# Side-chain replacements in an antibody Fv against a PASTA domain-containing protein

The target was a PASTA domain-containing protein from Micrococcales, possibly a single domain of it: MSTMSPLEGRDRVVEFVRDSAGRLDVTGWWPRSGAAQPDECGLGDGMKGASYSYDLWAPAGTDVEGDARKVAEFWESLGMTVRVTDTTPRPTVYGEGGPVLRASFDTGAVENQYNIGAVMPCSPGDAEQLLDDDNAQRDAGAVLPGDEGVVPKPDPRDPPVGITPSNRGSQE

The starting design was an antibody Fv with heavy and light variable domains: VH: QVQLVQSGAEVKKPGASVKVSCKASGYTFLNDIINWVRQAPGQGLEWMGDIYPKPGLVQYDKKFQGRVTMTRDTSISTAYMELSRLRSDDTAVYYCARMGGIGPEAKYFDVWGQGTTVTVSS VL: DIQMTQSPSFLSASVGDRVTITCRASQGILKYLAWYQQKPEKAPKRLIYAADKLDSGVPSRFSGSGSGTEFTLTISSLQPEDFATYYCQQTKSDTLTFGQGTKLEIK

Modelled complex:
């Protein structure tokens, strides 16, 4: 009956992915694929709900197999069921359960680049309304969980804001 | 003002390579993804891939994987797209376009270069 | 890959007309969609983001609507400067895709 709300899920998935990336001596993690955003999902019997997903990208580290082991061990410590593919030297770590529905750590199937991502279980909620609400908060200047490095640039035609955006000095 | 200025038109033979440049100004080049989009004569827009200049991370559309290389020189705020083993159907205008972040209002191309015409003919 | 299909491919209309251009996604994309206007020999210009949000400086006669798989761009009263080609773009996947375009011509 009681389930985690989609917004609690948003916060949880961002924390999980950032914590997972934090286990590695790898820099340059960046949410290239998008801020944590809702997607529509099935709750069964034709019912629709919402779930948040989030991922980070970085240049691959120098000890790819060691990095995969660190993530696998971390996810196991969280009570997740973990599987590591036998695809040397670029394994993928899959996790299920624990704090998320599913997670993956891809070590370089694409351009020797790391990706860590996760998705939350589907929960009651309206994905379209959640997206609208998140964007309304961002339009009002809020920085939501997972937005770091992805906050929209100020429109050059808008008045300057009262705080200086991090690393955004090319616009008014 | 934010600008992307591309290199000039190119005429190439089949089998050759072309390298198009895209010089950025008016913003911090390292912070924003540069996308490459092409448009064949009389046709629509086709996304080719992108580069995140800070770490040099790239992503290519499957259609171009193995033939395209996207690079950058951060010292001169310039992105490059190189397409090899050219064919006549690679004749197109090639655009660079900025995507500064992610999120619905940032996950699109707000500044475009003027385009570079590449003609591939026998 | 998410395929985007626009309709119609060509549209002939007069100044003052109301026109509607549609865009269909091959799978649900919520509101992860943008619209662009392109004039001959010019780079595209964004009009609409997040399916229904008007870009800064775009005239209010332009509007967008839709969610899921069906989206529309509406121009409420055509002006001479609106004759152009219009593209939708899905922004849900990392592999971005455009509709094939709708050329809007003066009747």
């Amino acid at each position: 009956m009681s389930t985690m709300s989609p917004l609690e899920g948003r916060d949880r998935v961002v924390e999980f992915v950032r914590d997972s990336a934090g286990r590695l001596d790898v820099t340059g993690w960046w949410p290239r694929s998008g801020a944590a955003q809702p997607d529509e999902c099935g709750l069964g019997d034709g019912m629709k709900g919402a779930s948040y997903s989030y991922d980070l990208w970085a240049p691959a580290g120098t000890d790819v197999e060691g990095d995969a082991r660190k993530v696998a061990e971390f996810w196991e410590s969280l009570g997740m069921t973990v599987r590591v593919t036998d695809t040397t030297p670029r394994p993928t770590v899959y996790g299920e359960g624990g704090p998320v529905l599913r997670a993956s750590f891809d070590t370089g199937a694409v351009e020797n680049q790391y990706n860590i991502g996760a998705v939350m279980p589907c929960s009651p909620g309206d994905a379209e309304q959640l997206l609208d609400d998140d964007n309304a908060q961002r339009d009002a200047g809020a920085v939501l969980p997972g937005d770091e490095g992805v906050v929209p640039k100020p429109d050059p035609r808008d008045p300057p804001v009262g705080i200086t955006p991090s690393n955004r000095g090319s616009q008014e | 003002q934010v600008q992307l200025v591309q290199s000039g038109a190119e005429v190439k033979k089949p089998g050759a390579s072309v390298k198009v440049s895209c010089k950025a100004s008016g913003y911090t080049f390292l912070n924003d993804i540069i996308n490459w989009v092409r448009q064949a004569p009389g046709q629509g827009l086709e996304w080719m891939g992108d580069i995140y200049p800070k770490p040099g991370l790239v992503q290519y559309d499957k259609k171009f994987q193995g033939r395209v290389t996207m690079t950058r020189d951060t010292s001169i705020s310039t992105a490059y797209m190189e397409l090899s083993r050219l064919r006549s159907d690679d004749t197109a205008v090639y655009y660079c376009a900025r995507m500064g972040g992610i999120g619905p209002e940032a996950k699109y191309f707000d500044v475009w270069g003027q385009g570079t015409t590449v003609t591939v003919s026998s | 890959d998410i395929q985007m299909t626009q309709s119609p491919s060509f549209l002939s209309a007069s100044v003052g007309d109301r026109v509607t251009i549609t865009c269909r996604a091959s799978q649900g994309i919520l509101k992860y969609l943008a619209w662009y206007q392109q004039k001959p020999e010019k780079a595209p210009k964004r009009l609409i983001y997040a399916a229904d949000k008007l870009d800064s400086g775009v005239p209010s006669r332009f509007s967008g609507s839709g969610s899921g798989t069906e989206f529309t761009l509406t121009i409420s009263s055509l002006q001479p400067e609106d004759f152009a080609t219009y593209y939708c773009q899905q922004t849900k996947s990392d592999t971005l895709t455009f509709g094939q375009g709708t050329k809007l011509e003066i009747k």

Residues are numbered sequentially along each chain, not by an antibody convention. In the starting model, the heavy chain's first two CDR loops met a largely hydrophobic patch formed by target W30, W57, A58 and P59, while its third loop reached target S33, G34, N135 and V150. The light chain faced an acidic helical stretch bearing target E128, D132 and D139. All structures and changes in binding described here were computed, and none was measured.

1. Heavy I33P gave a higher predicted affinity than the start and became the running best. The isoleucine, in CDR-H1, had rested against target W30, whereas proline made no steady contact. The pose shifted, bringing heavy K54 and P55 onto target W30 and heavy I102 onto target R138, while light D94 lost a hydrogen bond to target S33. The benefit therefore seemed indirect, perhaps because the compact, rigid proline let neighbouring loops settle differently.

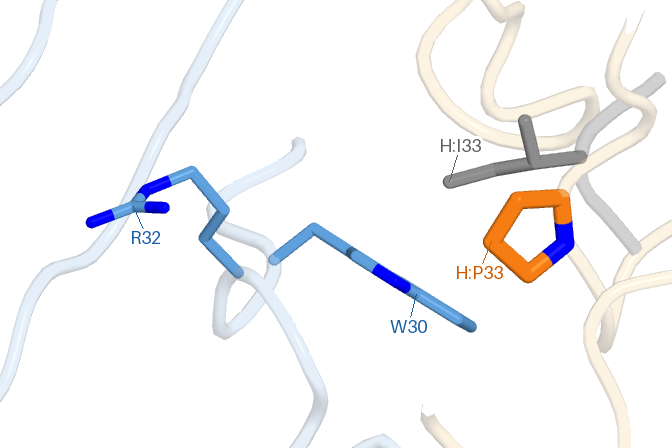
Heavy I33P is shown with the old side chain in gray, the new one in orange, and target W30 and R32 in blue. These views use one predicted model apiece and draw its polar contacts as dashes; some don't hold up in repeat predictions, and the text doesn't count them.

2. Light D94S left predicted affinity about the same and was not kept. In the running best, this CDR-L3 aspartate formed a salt bridge with target R32. Serine had no lasting contact, but in the shifted pose heavy K107 gained a hydrogen bond to target Q37, which may have offset the loss.

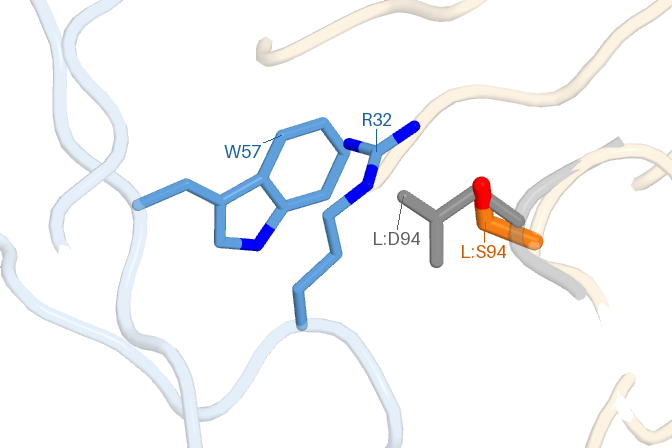
Light D94S is shown with target R32 and W57.

3. With heavy P55Y, predicted affinity was higher, and the replacement was carried forward. The CDR-H2 proline had touched target W30, while tyrosine lay against target G28 and P59. As the pose adjusted, heavy P33 and L57 took over from heavy K54 on target W30, and heavy D50 formed a salt bridge with target R32. Heavy I102 left target R138, and light D94 lost its packing against target R32. The gain could have come from the contact with target P59 or from freeing the backbone of proline's constraint.

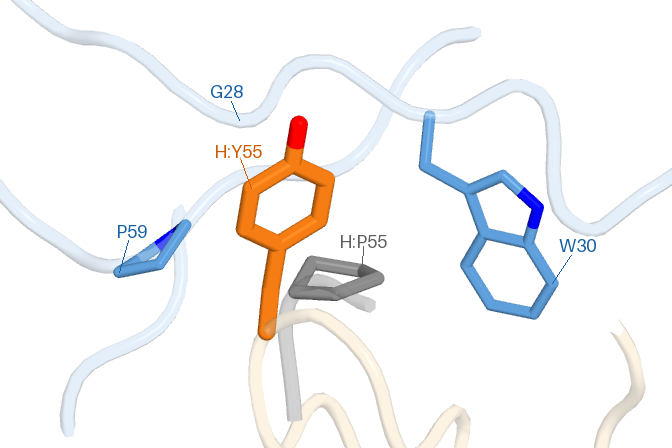
Heavy P55Y is shown with target G28, W30 and P59.

4. Heavy Y52I lowered predicted affinity and was set aside. The CDR-H2 tyrosine had packed against target W30, and isoleucine reached both that residue and target R32. However, the pose moved, and despite new hydrogen bonds elsewhere, heavy P33 and L57 both came away from the tryptophan. A flat aromatic ring probably organised this cluster better than a branched side chain did.

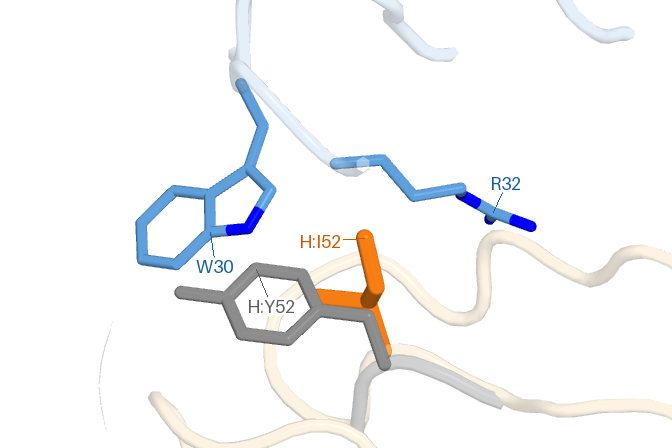
Heavy Y52I is shown with target W30 and R32.

5. The candidate carrying light Y32H had much the same predicted affinity as the running best, so tyrosine stayed. This CDR-L1 tyrosine had contacted target Q37 and L131, with hydrogen bonds to target Q37 and the backbone of target P38. Histidine, in a shifted pose, kept only the contact with target L131. Those particular hydrogen bonds appeared dispensable when a smaller polar ring filled the position.

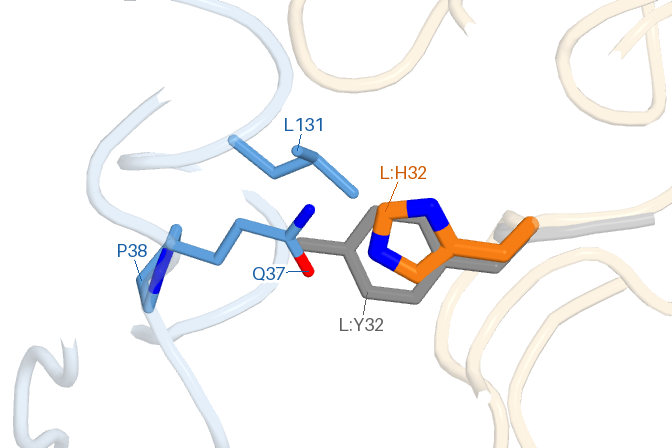
Light Y32H is shown with target Q37, P38 and L131.

6. Heavy V58Y resulted in lower predicted affinity and was dropped. This CDR-H2 position bonded to target Q113 through its backbone. Tyrosine preserved that hydrogen bond and added a backbone bond to target R32. Heavy Q59 also bonded to that arginine and heavy D32 met target K153, while light D94 lost its backbone bond to target R32. These contacts did not readily explain the decline.

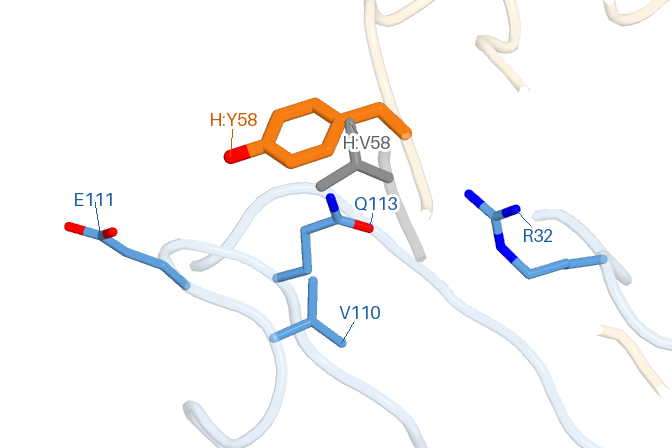
Heavy V58Y is shown with target R32, V110, E111 and Q113.

7. For heavy L57S, predicted affinity was far lower, and leucine was retained. From CDR-H2, the leucine had nestled among target W30, W57, A58, P59 and Q113, of which serine reached only W30. The pose shifted, separating heavy Y55 from target P59, breaking the hydrogen bond from heavy V58 to target Q113, and costing light D94 its salt bridge. A small polar side chain apparently could not fill the hydrophobic patch that anchored this loop.

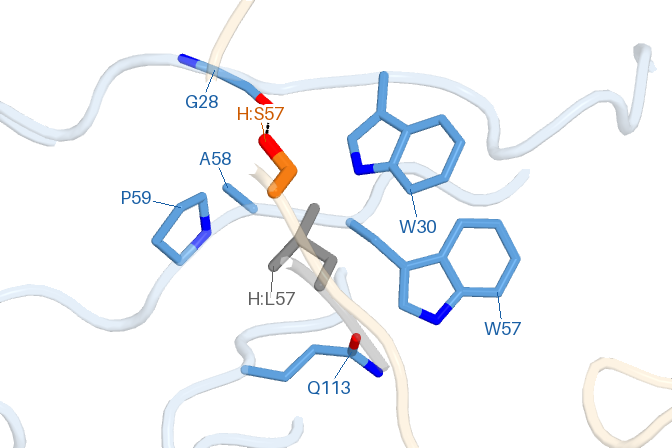
Heavy L57S is shown with target G28, W30, W57, A58, P59 and Q113.

8. Heavy M99S led to higher predicted affinity and joined the running best. The CDR-H3 methionine had made no steady target contact, and serine only grazed target K153. In the new pose, however, the backbone of heavy G100 hydrogen-bonded to that lysine, heavy N31 met target V151, and heavy I102 returned to target R138. Removing bulk plausibly let the loop fit more closely against the target.

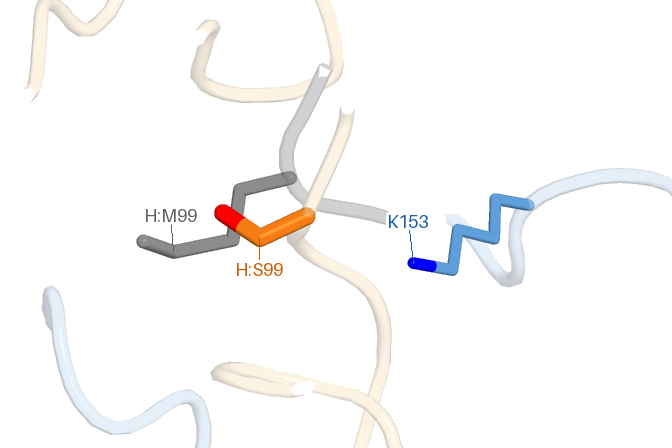
Heavy M99S is shown with target K153.

9. Light Y32F made predicted affinity far lower and was rejected. The tyrosine had lain against target Q37 and L131, but the phenylalanine candidate could not be placed reliably on the target. Since histidine had been tolerated earlier, a polar group on the ring may have mattered more than ring size. That inference was tentative, because the tyrosine showed no hydrogen bond to the target in this running best.

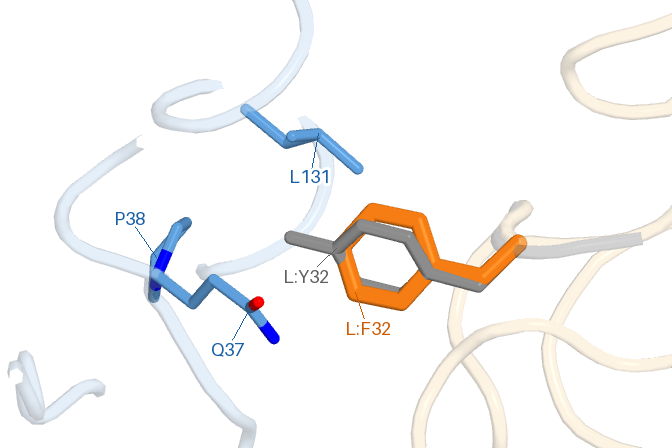
Light Y32F is laid onto the earlier design's pose, with target Q37, P38 and L131.

10. After heavy Y55A, predicted affinity was essentially unchanged, and the running best kept its tyrosine. Alanine gave up target G28 but still touched target P59. This suggested that the earlier gain at this position owed less to the aromatic ring than to removing proline or reaching target P59.

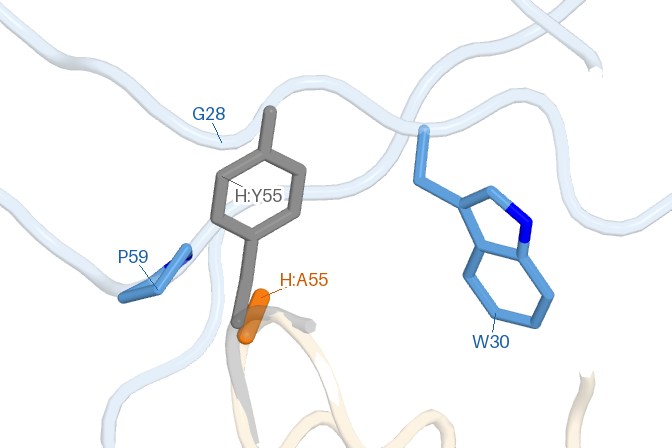
Heavy Y55A is shown with target G28, W30 and P59.

11. Light K53V brought a far lower predicted affinity and was discarded. The CDR-L2 lysine had formed a salt bridge with target D139, and with valine no dependable pose emerged. A short nonpolar side chain cannot pair with a carboxylate, so the loss of charge complementarity with the acidic helix was a likely cause.

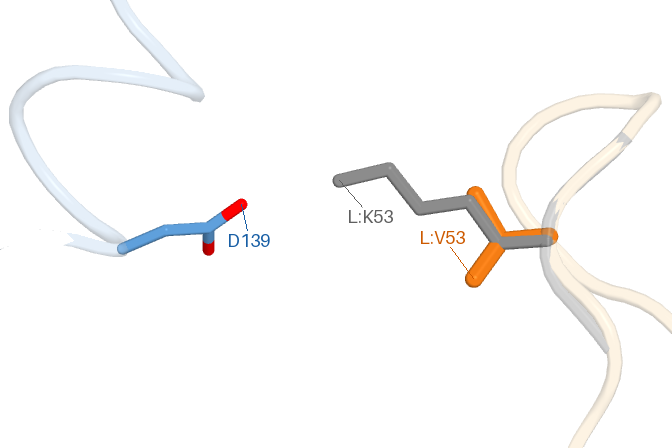
Light K53V is laid onto the earlier design's pose, with target D139.

12. Heavy D32H made little difference to predicted affinity and was not adopted. The CDR-H1 aspartate had touched target K153, whereas histidine found no steady partner. A shift in pose removed the contacts of heavy N31 and G100, but also separated the like charges of heavy R98 and target K153. Heavy G103 gained a backbone hydrogen bond with target G34, and heavy P104 met target R138. Gains and losses seemed to cancel.

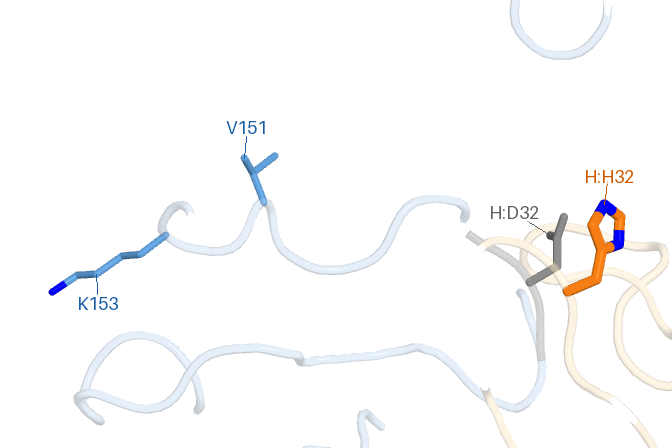
Heavy D32H is shown with target V151 and K153.

13. With light L30I, predicted affinity was far lower, so leucine remained. This CDR-L1 leucine had fitted against target A127, E128 and L131, while the isoleucine candidate gave no trustworthy pose. The two side chains are equal in size and similarly hydrophobic, which pointed to shape: branching next to the backbone may have disturbed the loop or its fit against the helix.

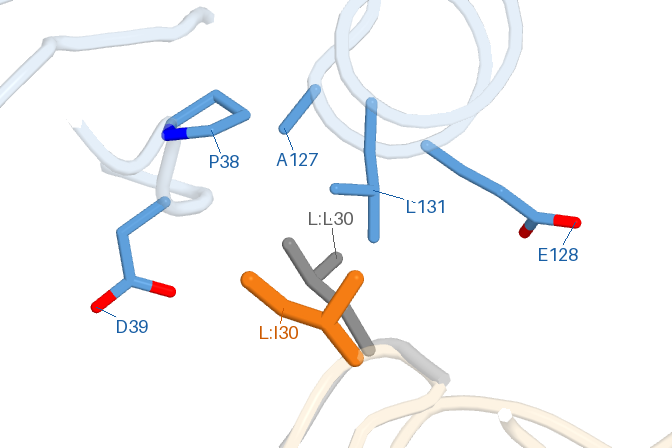
Light L30I is laid onto the earlier design's pose, with target P38, D39, A127, E128 and L131.

14. Heavy G100D lowered predicted affinity greatly and was not carried forward. The CDR-H3 glycine had hydrogen-bonded to target K153 through its backbone. Although aspartate can pair with lysine, no reliable arrangement of this complex was found. The position may have lacked room for a side chain, or needed a backbone conformation that glycine adopts most easily.

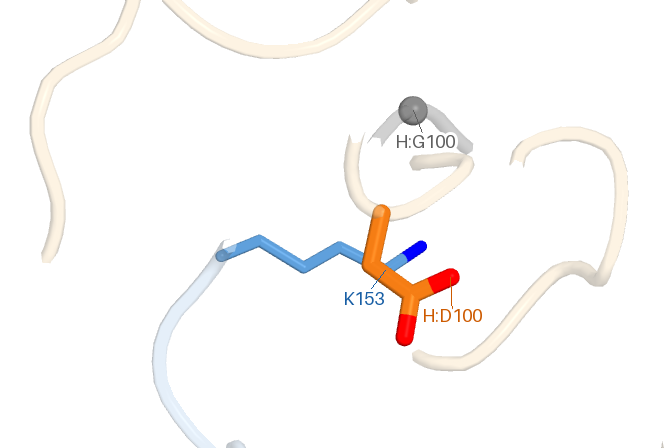
Heavy G100D is laid onto the earlier design's pose, with target K153.

The best design overall was candidate 8, carrying heavy I33P + P55Y + M99S. Its interface was modelled with confidence, and its predicted affinity was far higher than that of the start.

Its sequence was: VH: QVQLVQSGAEVKKPGASVKVSCKASGYTFLNDPINWVRQAPGQGLEWMGDIYPKYGLVQYDKKFQGRVTMTRDTSISTAYMELSRLRSDDTAVYYCARSGGIGPEAKYFDVWGQGTTVTVSS VL: DIQMTQSPSFLSASVGDRVTITCRASQGILKYLAWYQQKPEKAPKRLIYAADKLDSGVPSRFSGSGSGTEFTLTISSLQPEDFATYYCQQTKSDTLTFGQGTKLEIK

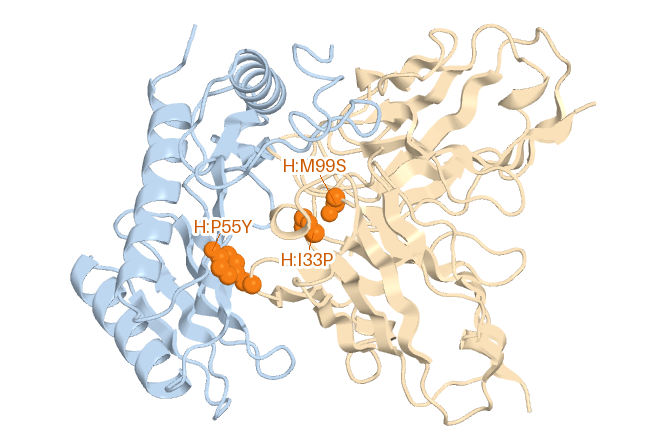
The whole final complex is shown with the target in pale blue, the binder in pale orange, and the side chains that differ from the start as orange spheres.

Taken together, the predictions favored a binder that engaged three areas. At the patch around target W30 and P59, they favored a hydrophobic leucine at heavy 57 and an aromatic ring at heavy 52, with valine preferred to tyrosine at heavy 58. Along the acidic helix, they favored leucine at light 30, a polar ring such as tyrosine or histidine at light 32, and a positive charge at light 53 opposite target D139. Near target K153, they favored small residues, with serine at heavy 99 and glycine at heavy 100.

Loop fit appeared to matter alongside direct contact. Proline was preferred to isoleucine at heavy 33, whereas heavy 55 did better with tyrosine than proline and about equally well with alanine. Light 94 and heavy 32 each tolerated the loss of a negative charge. The changes most to avoid, by these predictions, were a small polar residue at heavy 57, isoleucine at light 30, phenylalanine at light 32, a short nonpolar residue at light 53, and aspartate in place of heavy G100.